The starting design is a 64-residue minibinder that lays its first strand along an exposed strand of a NUDIX domain protein from Kurthia. Structures and effects on binding all come from a computer model, not from experiment.

Target: MEEFFDIYNRDRIKQHRQVRRGDPLPPEDLHMVIHVCIFNERGELLIQQRHKTKNSWANLYDVSCGGAALVGETSQQAAERELYEELGIMYDFSEMRPQLTMNFTRGFDDYYIIESFVDVHTLQLQEDEVQEAHFATKEEVLQLLRTEQFVPYFESFIHLLFEAKTAYGSVKNQ

Starting design: LPKYPGVEVMAVRLKDPETGKYYFLVAFRNEKTGATIELAVPEEKLGDDPKQAFAIAAERVRKQ

Here is the predicted structure of the unmutated complex.
Amino acid sequence: MEEFFDIYNRDRIKQHRQVRRGDPLPPEDLHMVIHVCIFNERGELLIQQRHKTKNSWANLYDVSCGGAALVGETSQQAAERELYEELGIMYDFSEMRPQLTMNFTRGFDDYYIIESFVDVHTLQLQEDEVQEAHFATKEEVLQLLRTEQFVPYFESFIHLLFEAKTAYGSVKNQ
Amino acid sequence: LPKYPGVEVMAVRLKDPETGKYYFLVAFRNEKTGATIELAVPEEKLGDDPKQAFAIAAERVRKQ
């Protein structure tokens, strides 16, 4: 089955047009990508190793899960779907907003932060998407980044994600 | 997943290593205290509406 994405404009308004995964996008046509970052009670991030057959960043570690939103999905619905498909985890995002949204060349990256309170030691990973997953300290993530084994986020972005789990917005919780 | 006021719900699909059958570990957490209760539900039973057990777990954790 071919996957299709909704097209958004620069103001994040749906244009009631769709594009097939893999087809080119004109510069002004944007799509939505979601990411879920799962932390445990010790403040460690669940990281996943991308499958070696992935078209981009194969074999590199990434945040817990993510992918493009499909036609008809809200950001929250895409987060729910990707989380279950890739990691076998069910969680209700329907009343959440992304912790942060980052513009990129071809669209919008929505980042959700949640805390795991269930034992995830033996996750049922999607075989052709995810090779491995485990909880990592910030120090391990930075080391993977510096040795080119992590999706090459800026180090400052990694610091932001670990800080953001304790605050909504850019100001520390009181 | 069902919604219960004051209670956060998360589930993880797991495989029983002895039987090879899939099941869900469903966790209920008090949003204020962090107290947590877990239930194991066979995958085939999740669609059968185990809501009495879920409601009991949610109520117990809400009081903790």

Binder Ala11 and Arg13 form backbone hydrogen bonds with target Met90 and Gly88. Binder Met10, Val12, Leu25 and Ala27 cover a largely nonpolar patch made of target Ile89, Tyr91, Phe117 and Val118. Each variant is built from the best design so far, called the template. Edited residues are always the binder's.

Relative to the template, Glu8 to Asp, Ala53 to Arg and Ile56 to Ala give a binder predicted to be about equivalent. Asp8, on the first strand, keeps the hydrogen bond to target Tyr91 and the contact with Phe117, so a shorter acid appears to reach well enough. The two helix positions make no lasting target contact. The template stays.

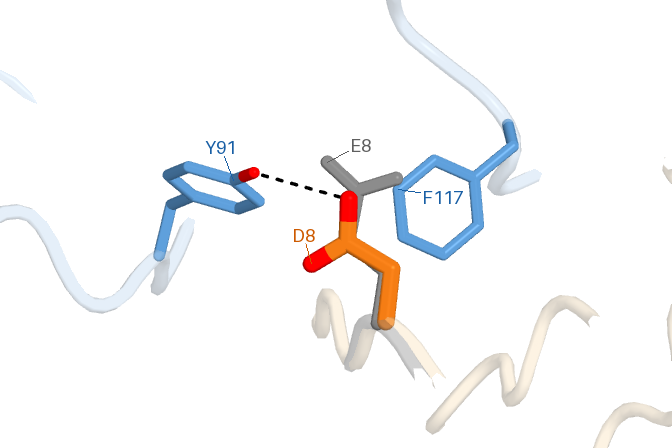
Glu8 to Asp beside target Tyr91 and Phe117, with the old side chain gray, the new one orange and target residues blue. Dashes in these pictures mark polar contacts in a single prediction; the text goes by what most predictions agree on, which may be fewer bonds.

Once Leu14 to Lys, Phe28 to Lys and Glu38 to Lys are introduced, the predicted interaction weakens sharply. Lys14 gains a hydrogen bond to the backbone of target Thr122, but the binder shifts, and its Leu1 and Lys3 lose contacts with target Met90, Asp92 and Ser94. Positions 28 and 38 only grazed the target, so lysines there may disturb the binder's own sheet. The edits are dropped.

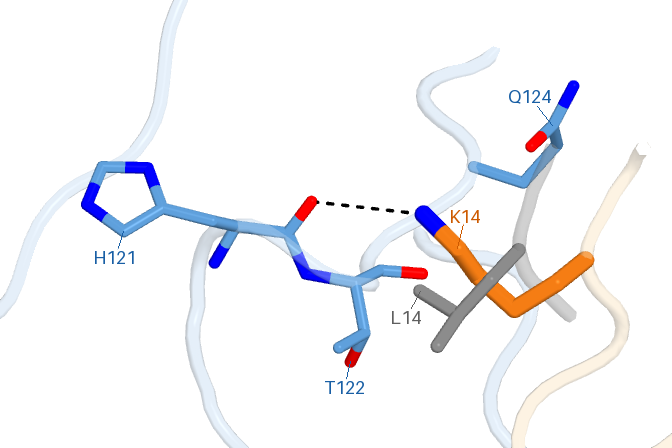
Leu14 to Lys near target His121, Thr122 and Gln124.

Swapping in Arg13 to Lys and Arg29 to Lys is expected to leave an equally good binder. Lys13 keeps the backbone bond to target Gly88 and also touches Gln124. Lys29, on the second strand, retains the salt bridge with target Glu115 and rests on Phe117. Either long, positive side chain seems to serve, and the template is unchanged.

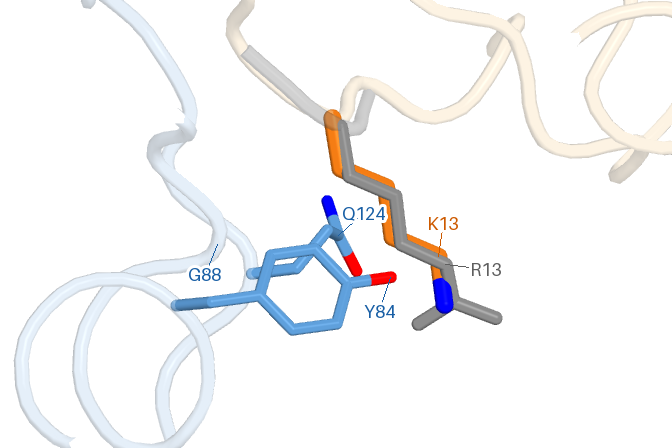
Arg13 to Lys with target Tyr84, Gly88 and Gln124.

The predicted effect of Ala11 to Asn, Arg13 to Asn and Thr36 to Lys on affinity is strongly detrimental. The model finds no reliable placement for the binder. Positions 11 and 13 supplied the backbone bonds to target Met90 and Gly88, and asparagine, a poor strand former, may unsettle that pairing. Thr36 only brushed target Phe117. None of the edits is kept.

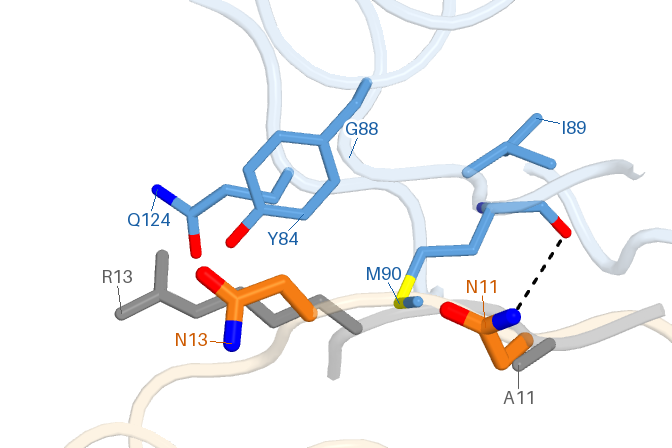
Arg13 to Asn and Ala11 to Asn near target Gly88, Ile89 and Met90.

Arg13 to Lys, Arg29 to Ala and Glu38 to Leu make modelled binding much weaker. Ala29 still touches target Phe117 but cannot form the salt bridge to Glu115, and binder Met10 and Ala27 lose hold of target Val118. Lys13 behaves as it did when tolerated earlier, which points to the lost charge at 29, the third-strand edit at 38, or both. The template stands.

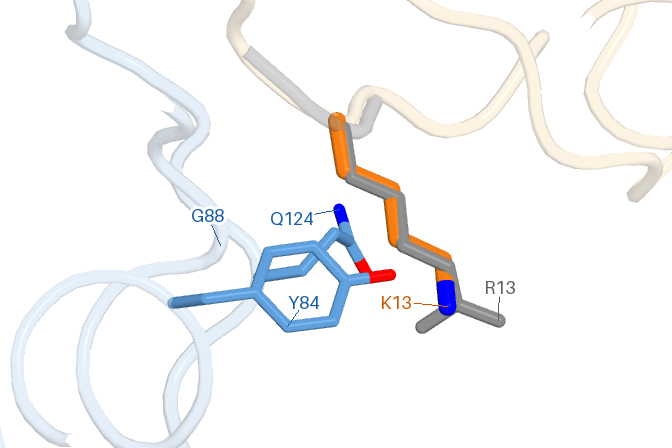
Arg13 to Lys next to target Tyr84, Gly88 and Gln124.

In the variant with Met10 to Phe, Lys15 to Gln and Glu38 to Ala, predicted binding is far weaker than in the template. No dependable complex emerges. Met10 lay among target Tyr91, Ser116, Phe117 and Val118, where a rigid ring may not fit as a flexible chain does. The other two positions were peripheral, though they cannot be cleared. The variant is set aside.

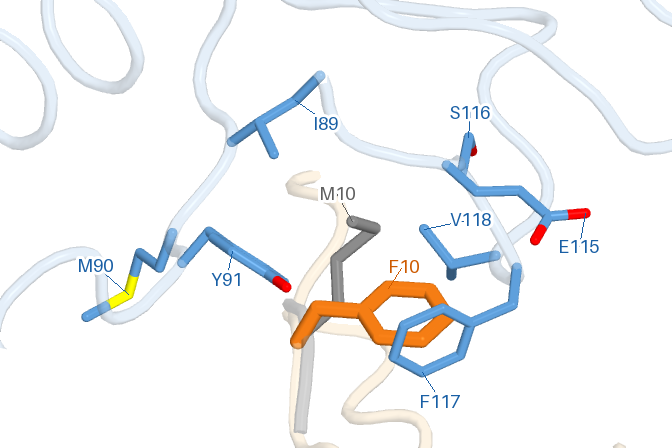
Met10 to Phe, overlaid on the earlier pose, among target Tyr91, Ser116, Phe117 and Val118.

Against the template, Glu8 to Arg, Met10 to Leu and Leu25 to Phe yield a poorer predicted binder. Arg8 preserves the bond to target Tyr91, and Phe25 still meets Val118. Leu10 picks up target Ile89 but gives up Ser116 and Val118, while binder Val12 and Ala27 also lose Val118. Thinner packing around that valine is a plausible cause. The edits are not retained.

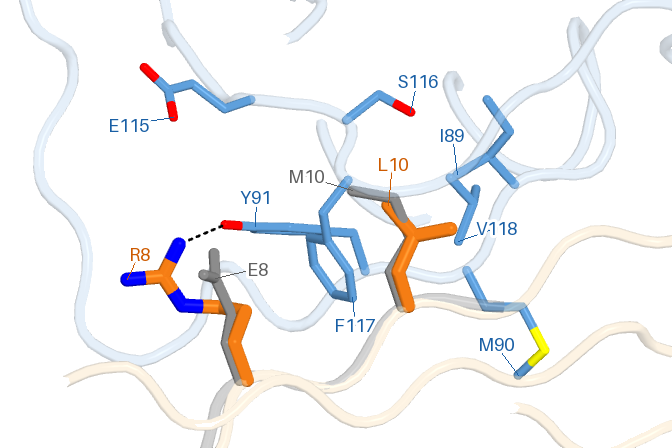
Met10 to Leu and Glu8 to Arg with target Ile89, Tyr91, Phe117 and Val118.

With Glu8 to Gln, Met10 to Ile and Phe24 to Tyr in place, the computed interaction weakens. Gln8 loses target Tyr91, while Tyr24 trades packing against target Tyr84 for a hydrogen bond. Like leucine, Ile10 reaches Ile89 but not Ser116 or Val118, suggesting that branched side chains span this patch less well than methionine. The template holds.

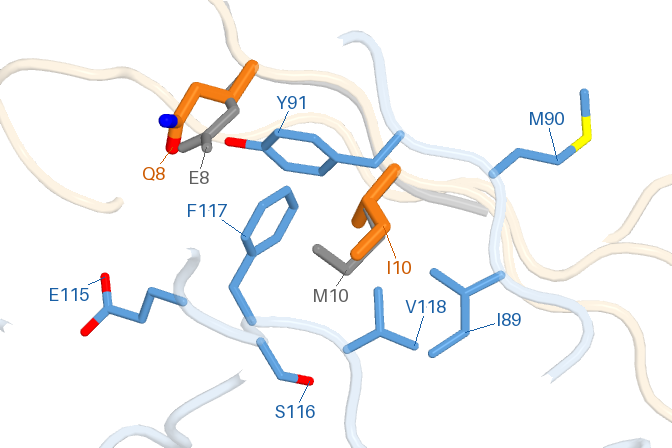
Met10 to Ile and Glu8 to Gln with target Ile89, Tyr91, Phe117 and Val118.

Bringing in Lys3 to Phe, Val12 to Pro and Leu46 to Arg should, by the prediction, leave a much weaker binder. Its position becomes uncertain. Val12 sat against target Ile89 and Val118, between the two backbone-bonded residues, and proline there would probably distort the strand. Phe3 also removes the charge that paired with target Asp92 and Glu95, while Leu46 had only skimmed Met90. These edits are discarded.

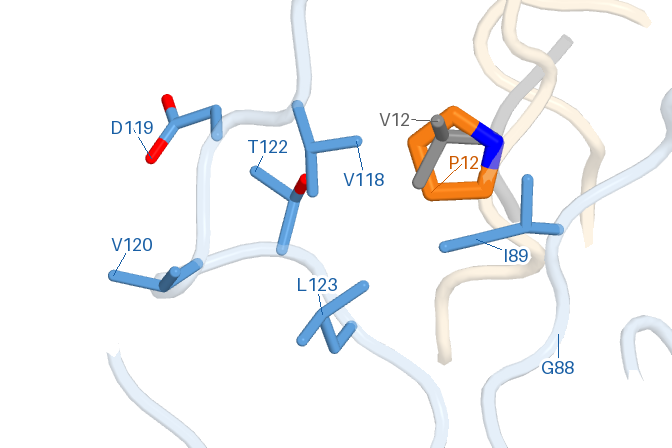
Val12 to Pro near target Gly88, Ile89 and Val118.

For Lys3 to Arg, Glu8 to Gln and Arg29 to Ile, the expected effect on affinity is very unfavorable. The model cannot settle on a pose. Arg3 conserves its charge, but Ile29 cannot pair with target Glu115, and Gln8 previously failed to bond with Tyr91. Losing both polar links could account for the result. The template remains.

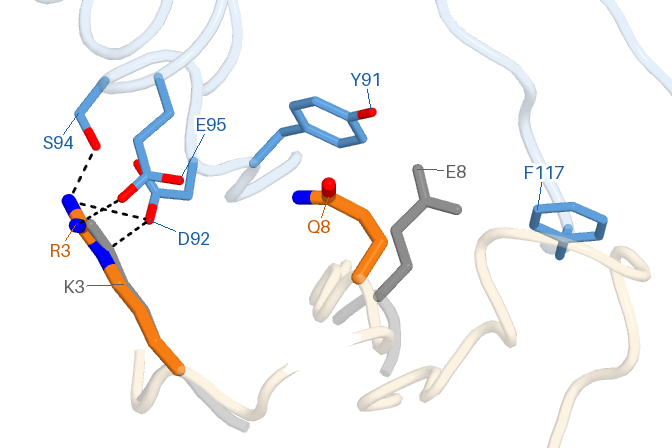
Lys3 to Arg and Glu8 to Gln near target Tyr91, Asp92, Glu95 and Phe117.

Lys3 to Val and Leu14 to Lys make predicted binding stronger. Val3, in the opening loop, gives up the bonds to target Asp92, Ser94 and Glu95. Lys14, which as leucine hardly met the target, now hydrogen bonds to target Thr122 and the backbone of Asp119. Binder Pro50 also settles onto target Tyr84 and Met90. The lysine's long, polar reach may suit this loop, and its earlier poor showing probably reflects the accompanying edits. This variant becomes the template.

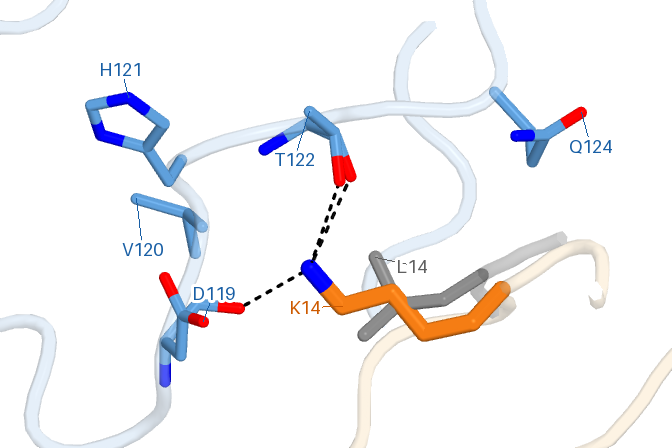
Leu14 to Lys with target Asp119 and Thr122.

In the Met10 to Phe, Leu25 to Phe and Phe28 to Leu variant, the modelled association is far weaker than in the template. There is no trustworthy pose to inspect. Positions 10 and 25 both faced target Val118, so two added rings may crowd it, and removing the ring at 28 could alter the binder's sheet. Nothing is carried forward.

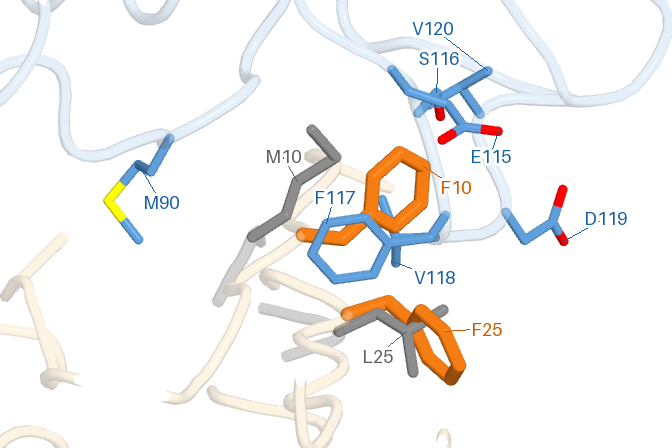
Met10 to Phe and Leu25 to Phe, overlaid on the earlier pose, near target Phe117 and Val118.

Compared with the template, Glu8 to Ala, Tyr22 to Ser and Ala27 to Val produce a poorer predicted binder. Ser22 and binder Arg13 form hydrogen bonds to target Gln124, but Ala8 loses Phe117, Val27 loses both Phe117 and Val118, and binder Leu25 comes off Val118. The larger residue at 27 may hold the sheet away from the patch. The edits are left behind.

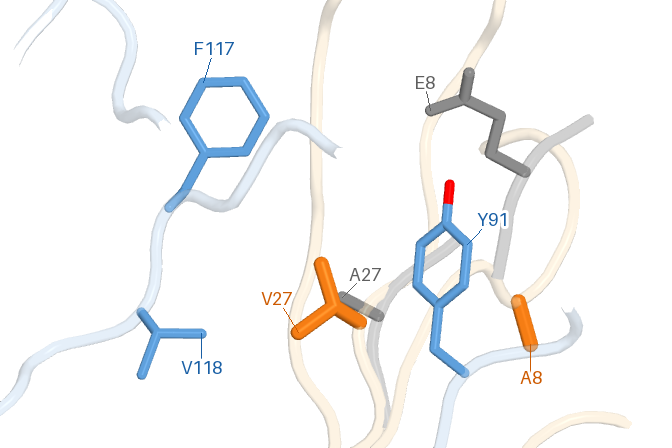
Ala27 to Val and Glu8 to Ala near target Tyr91, Phe117 and Val118.

Once Ala40 to Glu and Lys51 to Arg are made, the predicted interaction persists essentially unaltered. Position 40 stays clear of the target. On the helix, Lys51 formed a salt bridge with target Glu80 that Arg51 reduces to a glancing contact, so this bridge seems to contribute little. The template is unchanged.

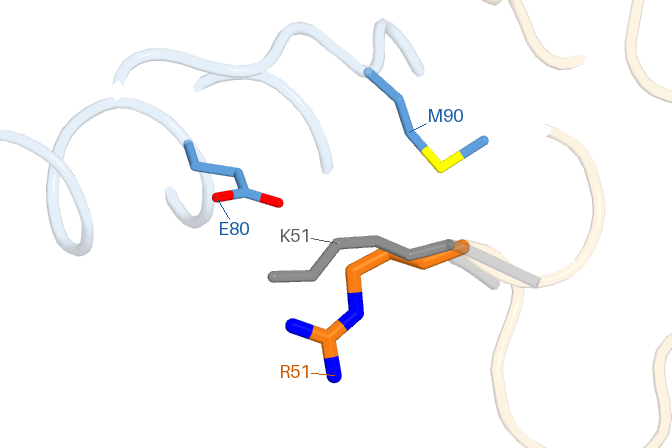
Lys51 to Arg beside target Glu80 and Met90.

Swapping in Glu8 to Ala and Glu43 to Lys is predicted to leave a much weaker binder. Ala8 still touches target Phe117, and loop position 43 loses only a faint contact with Tyr84. These small differences do not explain so large a drop. Both edits are dropped.

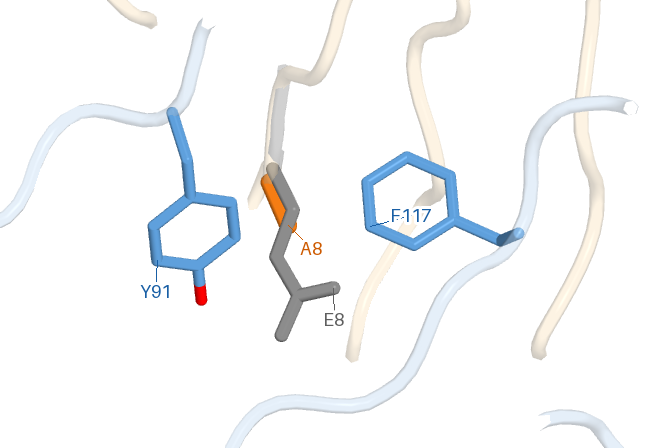
Glu8 to Ala near target Tyr91 and Phe117.

The computed effect of Val9 to Ser, Gln52 to Lys and Arg60 to Glu on affinity is beneficial. Ser9, like the valine, only grazes target Tyr91 and Phe117, and the two helix positions make no lasting target contact. Binder Lys14 even loses its bond to target Thr122. The contacts at the edited sites leave the gain unexplained. All three edits enter the template.

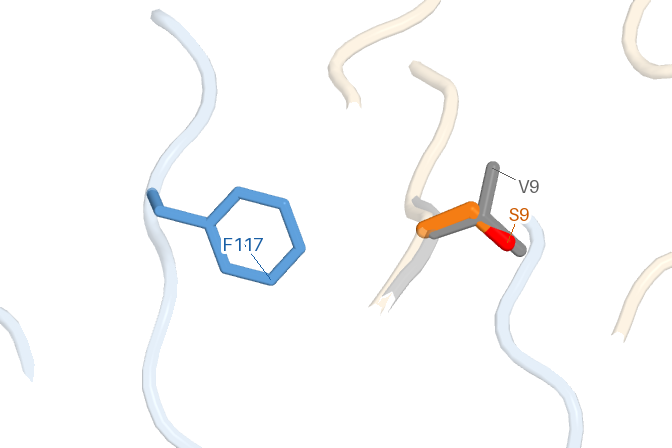
Val9 to Ser near target Phe117.

Val3 to Lys, Leu39 to Val and Lys51 to Arg make predicted binding about the same. Lys3 regains a salt bridge with target Asp92 and a hydrogen bond to Ser94, Arg51 again loses the bridge to target Glu80, and position 39 stays out of the interface. These exposed charge pairs appear to matter little, though their effects could cancel. The template stays.

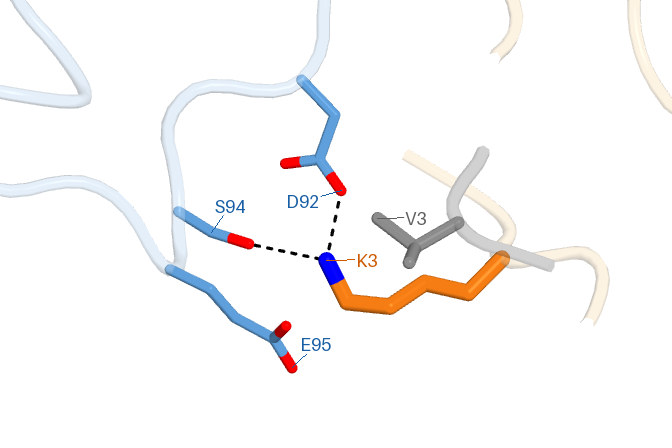
Val3 to Lys with target Asp92, Ser94 and Glu95.

The best design overall carries Lys3 to Val, Val9 to Ser, Leu14 to Lys, Gln52 to Lys and Arg60 to Glu. It is predicted to bind far better than the starting design, with a confidently modelled interface.

Final design: LPVYPGVESMAVRKKDPETGKYYFLVAFRNEKTGATIELAVPEEKLGDDPKKAFAIAAEEVRKQ

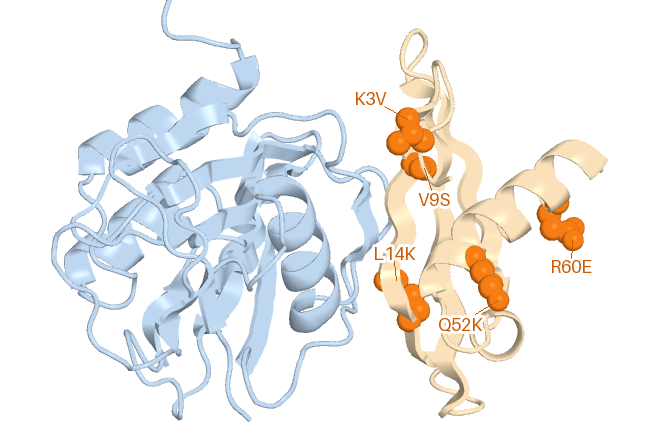
The final complex, with the target pale blue, the binder pale orange and side chains that differ from the start as orange spheres.

The predictions favor a binder with a regular strand at positions 11 to 13, paired with target Gly88 and Met90. They favor close nonpolar cover of target Ile89, Tyr91, Phe117 and Val118, supplied by flexible Met10, small Ala27, Val12 and Leu25. On the other flank, binder Phe24, Pro50 and Phe54 enclose target Met90. Around this core, the preferred binder side chains are an acid at 8 near target Tyr91, arginine or lysine at 29 for target Glu115, and lysine at 14 reaching the backbone of target Asp119. Salt bridges from binder positions 3 and 51 look optional.

The predictions disfavor proline or asparagine in the pairing strand, rings or branched chains at 10, added bulk at 25 or 27, loss of the charge at 29, and replacement of Phe28 or Glu38. Because these edits all came in combinations, each caution is an inference.